User: The target is a CHAP domain-containing protein from Bdellovibrionales.

Target sequence: MEKFNTLLGVNAQASAYSNGSAQYVSTETHFINDIATGLKWQCVEYVRRWLCQTKNISFASVNYAYEIWEQVDHCYHLKTKTPQPFYNYNNASSTAPLVGDLLVYAKSFLQTGHVAVLVEVNLKKKWVRLAEQNYQNQMWPANYSRQVNVSVTKKNNQPIYSIEDEHLLGWKSLT

Starting binder: DEEQKKEIVRLHREAVDLIKKINPGLVHKFHLKVIDIQLAPNREEVIAILKEFVEKYKEEVKQ

Advisor: All structures and binding effects here are computed, not measured.

User: The first step swaps binder lysine 20 to serine and leucine 39 to isoleucine. They touch target Thr27 and Tyr76, respectively. Which way would binding move?

Advisor: Sharply downward, by prediction. Ile39 still meets target Tyr76, but Ser20 seems too short to reach Thr27. Either swap could be responsible.

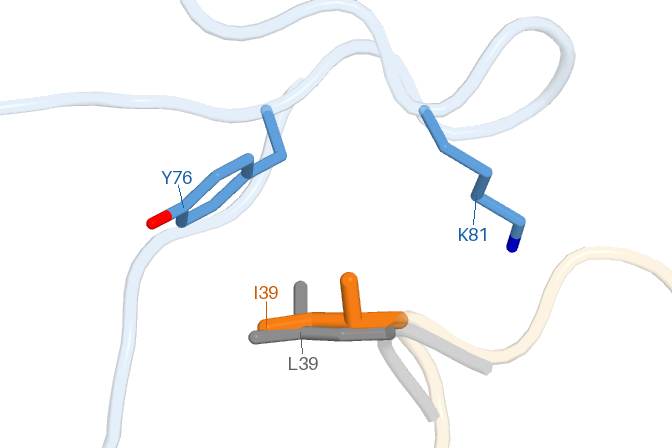
Leucine 39 to isoleucine is shown with Tyr76 and Lys81, old side chain gray, new orange and target residues blue. Each close-up shows one of several predicted models, with close polar atoms joined by dashes; the text goes by what most predictions agree on, which may be fewer bonds.

User: Take leucine 32 to aspartate with leucine 39 to histidine. Leu32 touches target Ser61 and Asn63; Leu39 touches Tyr76. Does the binder hold on as well?

Advisor: No, less well in the model. His39 adds target Phe59 and Ala60, but Asp32 loses Asn63 and a backbone hydrogen bond to Ser61, perhaps outweighing that gain.

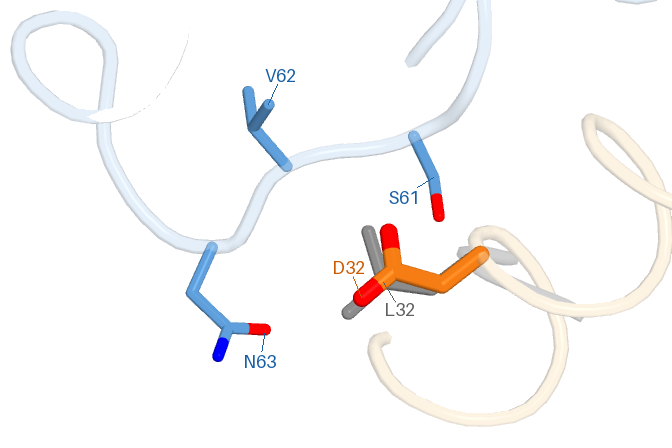
Leucine 32 to aspartate appears with target Ser61, Val62 and Asn63.

User: Gln38 touches target Ile35 and hydrogen-bonds to Ala36 and Lys81. What does glutamine 38 to tyrosine do to the complex?

Advisor: It is predicted to weaken it greatly. The ring reaches target Phe31 but gives up Ile35 and the bond to Ala36's backbone, which probably needs the slimmer amide.

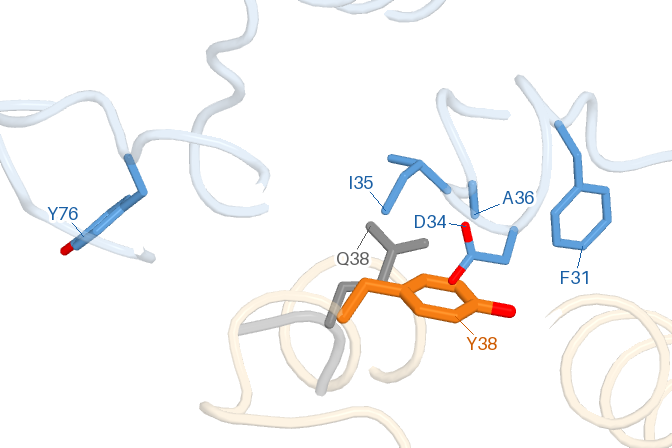
Glutamine 38 to tyrosine appears with target Phe31, Asp34, Ile35, Ala36 and Tyr76.

User: Val27, in the second helix, rests against target Thr27. Does valine 27 to aspartate leave binding intact?

Advisor: No, predicted binding suffers badly. Aspartate only grazes target Thr27, and the first helix loses contacts with target Phe31 and Asp34. Replacing a nonpolar contact with a charge may shift the binder.

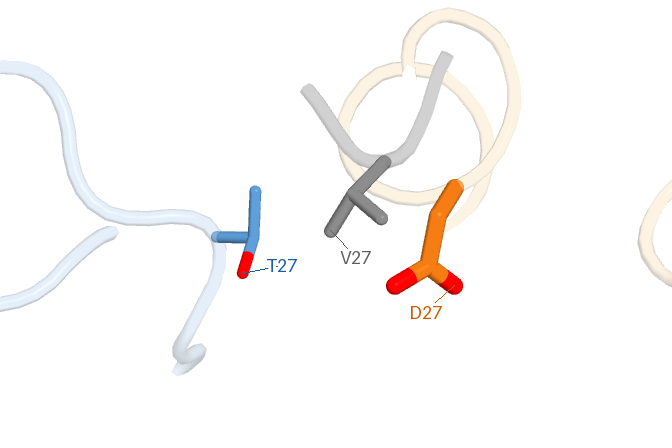
Valine 27 to aspartate appears with target Thr27.

User: Lys20 also leans on target Thr27. Is lysine 20 to arginine better or worse?

Advisor: Neither; predicted binding is about equal. Arginine hydrogen-bonds to that threonine's side chain and backbone, so another long, basic residue seems to serve. The starting binder remains the working design.

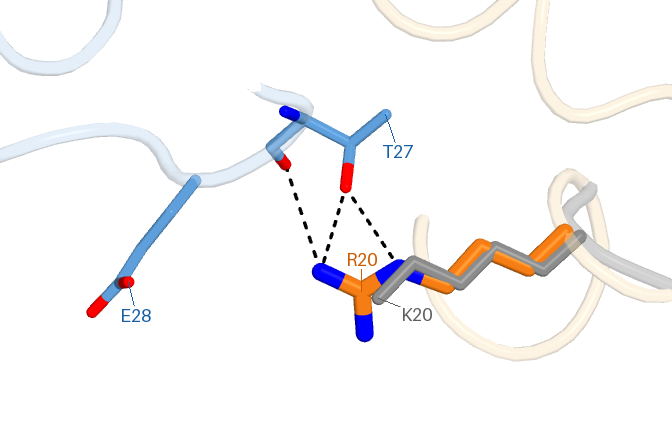
Lysine 20 to arginine appears with target Thr27 and Glu28.

User: Lys5 touches target Asp34, and Lys20 touches Thr27. Do lysine 5 to asparagine and lysine 20 to asparagine tighten binding?

Advisor: No, it is expected to be much weaker. Asn5 still touches target Asp34, while Asn20 hardly reaches Thr27. Lost reach or lost positive charge could explain it.

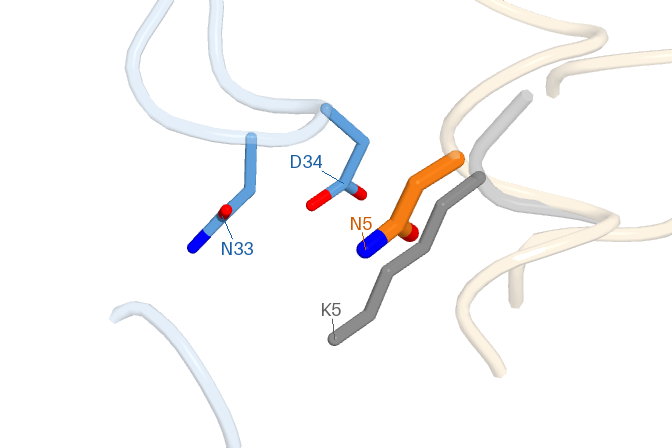
Lysine 5 to asparagine appears with target Asn33 and Asp34.

User: His31, in the second helix, lies against target Gly38 and Leu39. Where would histidine 31 to valine move binding?

Advisor: Upward, the model suggests. Valine keeps both contacts and adds target Thr29, while binder Leu32 gains target Val62. A compact nonpolar side chain probably fits this patch more snugly. This becomes the working design.

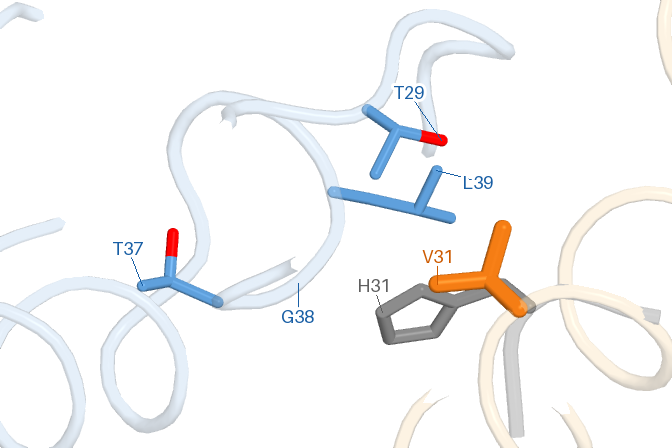
Histidine 31 to valine appears with target Thr29, Thr37, Gly38 and Leu39.

User: His28 touches target Leu39. With histidine 28 to asparagine, does the binder hold on as well?

Advisor: Yes, just as well by prediction. Asparagine keeps that contact, so the ring seems dispensable. The swap is not kept.

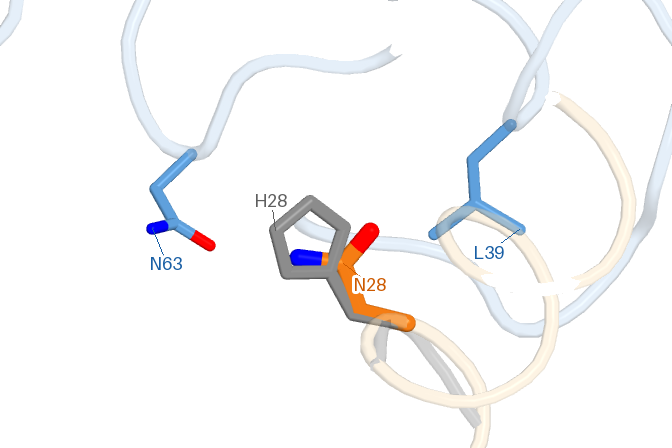
Histidine 28 to asparagine appears with target Leu39 and Asn63.

User: Leu32 touches target Ser61, Val62 and Asn63; Ile49 has no lasting target contact. What do leucine 32 to glutamine and isoleucine 49 to alanine do?

Advisor: Nothing notable to computed binding, and neither stays. Gln32 keeps the backbone bond to target Ser61 and hydrogen-bonds to Val62 and Asn63, apparently trading packing for polar contacts. Ala49 remains off the interface.

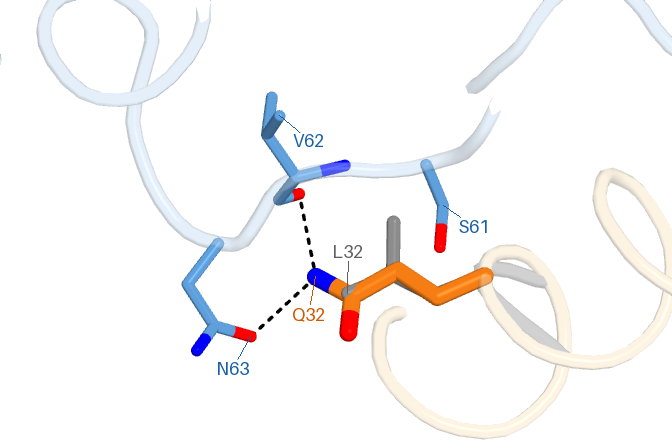
Leucine 32 to glutamine appears with target Ser61, Val62 and Asn63.

User: Glu60, in the third helix, has no steady target partner. Does glutamate 60 to lysine leave binding intact?

Advisor: Yes, essentially untouched in the model. Lysine finds no partner either, which likely explains why reversing the charge matters so little.

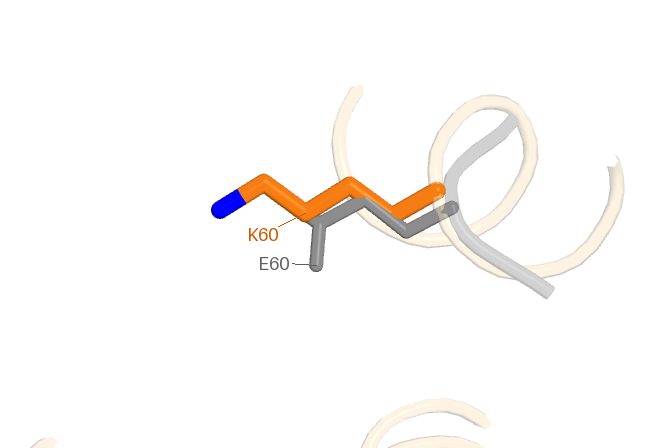
Glutamate 60 to lysine has no target residue close enough to draw.

User: Val27 touches target Thr27, and Arg43 forms a salt bridge with target Asp34. Are valine 27 to asparagine and arginine 43 to glutamate better or worse?

Advisor: Far worse, by prediction. Asn27 bonds to target Thr27's backbone, but the bridge disappears and the first helix loses contacts. Target Asp34 may repel the glutamate, though either swap could do the damage.

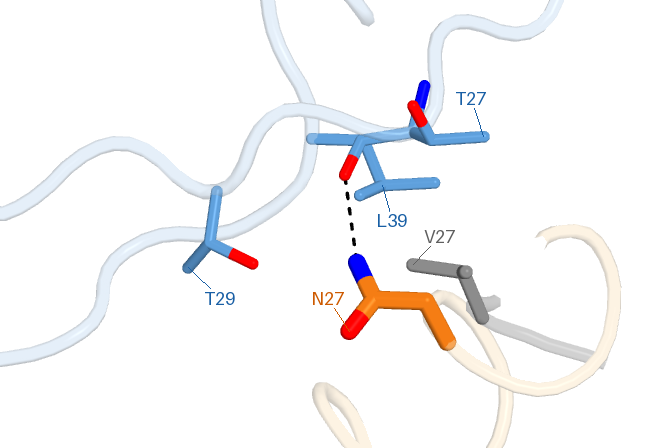
Valine 27 to asparagine appears with target Thr27, Thr29 and Leu39.

User: Asp36 hydrogen-bonds to target Ser61's side chain and backbone. Does aspartate 36 to asparagine bind more tightly?

Advisor: No, predicted binding is essentially unchanged. Both bonds survive, suggesting they matter more than the charge. Asp36 stays.

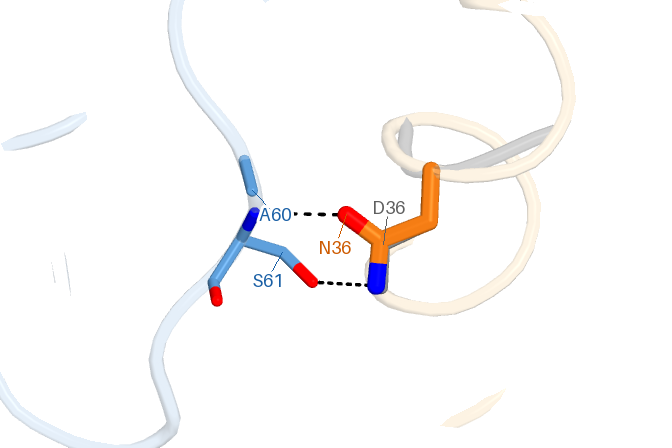
Aspartate 36 to asparagine appears with target Ala60 and Ser61.

User: Pro24, early in the second helix, just brushes target Thr27. Where would proline 24 to glycine move binding?

Advisor: Far downward, most likely, and the model cannot place this variant reliably. So faint a contact doesn't explain that; proline's rigidity may help set the helix.

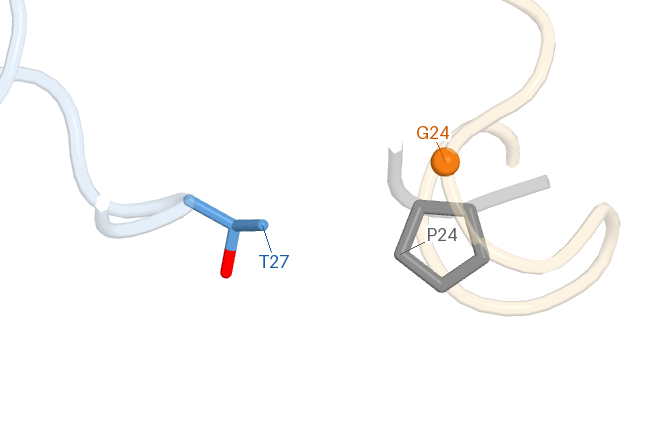
Proline 24 to glycine appears with target Thr27, the variant laid onto the earlier pose.

User: Val9 touches target Phe31, and Val27 touches Thr27. With valine 9 to arginine and valine 27 to arginine, does the binder hold on as well?

Advisor: No, far less well in the prediction. Neither arginine settles against the target, and binder His12 loses its bond to target Thr29. Long, charged side chains probably suit these close contacts poorly.

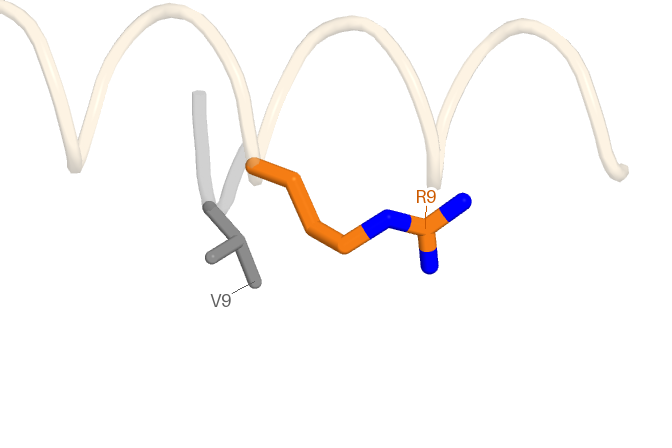
Valine 9 to arginine is shown with the old binder laid onto the new pose and no target residue near enough to draw.

User: Arg43 pairs with target Asp34. What does arginine 43 to lysine do to the complex?

Advisor: It weakens it greatly in the model. Lysine misses the bridge and sits near target Lys81, a like charge, while binder Lys20 loses target Thr27. In this design, positive charge alone seems insufficient.

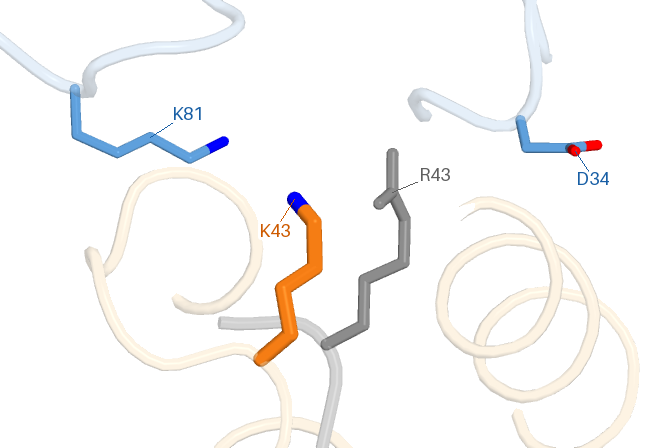
Arginine 43 to lysine appears with target Asp34 and Lys81.

User: His28 touches target Leu39, and Pro41, in a loop, skims target Lys81. Do histidine 28 to asparagine and proline 41 to alanine leave binding intact?

Advisor: Yes, and they are predicted to improve it. Asn28 keeps its contact, Ala41's backbone hydrogen-bonds to target Lys81, and binder Leu39 gains target Ser58 and Phe59. Asn28 alone changed little, which points to alanine, perhaps by freeing the loop, or to the combination. Both join the working design.

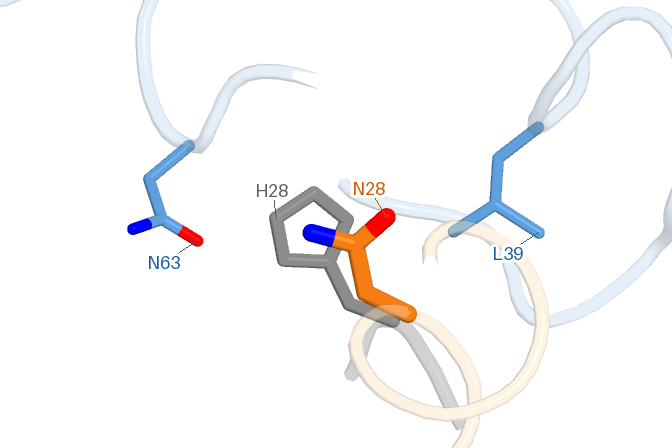
Histidine 28 to asparagine appears with target Leu39 and Asn63.

User: Asp36 bonds to target Ser61, and Arg43 to Asp34. Are aspartate 36 to glutamine and arginine 43 to lysine better or worse?

Advisor: Neither; modelled binding looks about equal, and neither is kept. Gln36 preserves both bonds and touches target Ala60. This time Lys43 makes the bridge, possibly helped by the altered loop or Gln36.

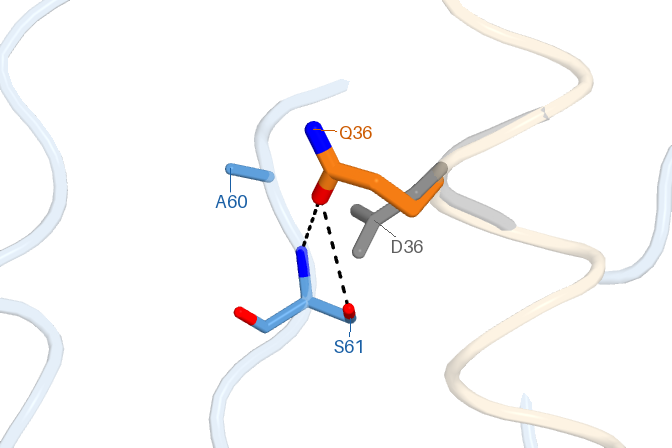
Aspartate 36 to glutamine appears with target Ala60 and Ser61.

User: Val34 only grazes target Ala36. Does valine 34 to threonine bind more tightly?

Advisor: No, predicted binding hardly changes, although some contacts with target Ser61 drop away. Threonine is similar in shape and just as peripheral. Val34 stays.

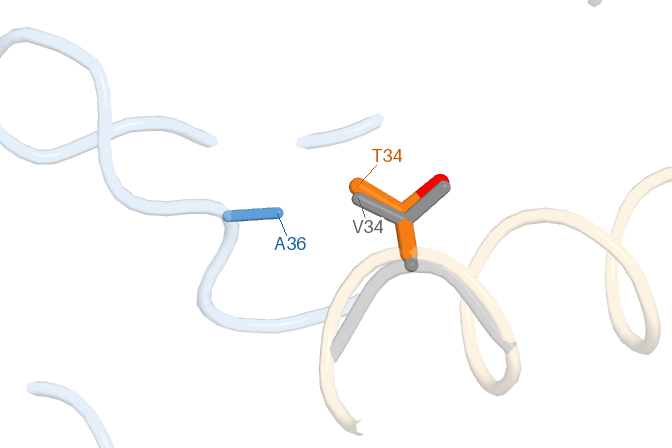
Valine 34 to threonine appears with target Ala36.

User: Which design comes out best?

Advisor: The one with histidine 31 to valine, histidine 28 to asparagine and proline 41 to alanine. It is predicted to bind far better than the start, with a confidently modelled interface.

Final binder: DEEQKKEIVRLHREAVDLIKKINPGLVNKFVLKVIDIQLAANREEVIAILKEFVEKYKEEVKQ

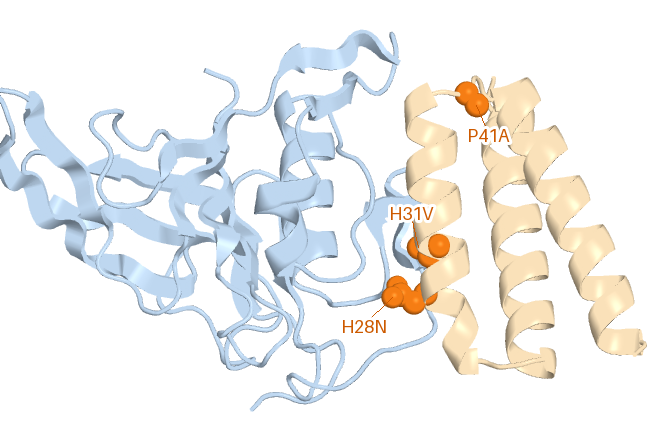
The final complex shows the target pale blue, the binder pale orange and changed side chains as orange spheres.

User: What does this target want from a binder?

Advisor: The predictions favor compact nonpolar side chains at binder positions 27 and 31, against target Thr27, Thr29 and Gly38. Binder Val9 and His12 cover target Phe31, while binder Ile35 and Leu39 pack against target Ala36 and Tyr76, respectively.

Around these, they favor Gln38 bonding to the target's backbone, a hydrogen-bonding side chain at 36 for target Ser61, and Ala41, alongside Asn28, for target Lys81. Position 43 needs a salt bridge to target Asp34, which arginine makes more dependably than lysine. Position 32 accepts leucine or glutamine, and 20 lysine or arginine.

They argue against aspartate at 27, tyrosine at 38 and glycine at 24. Short residues at 20, aspartate at 32, arginine at 9 or 27 and glutamate at 43 also look risky, though each appears only in paired swaps.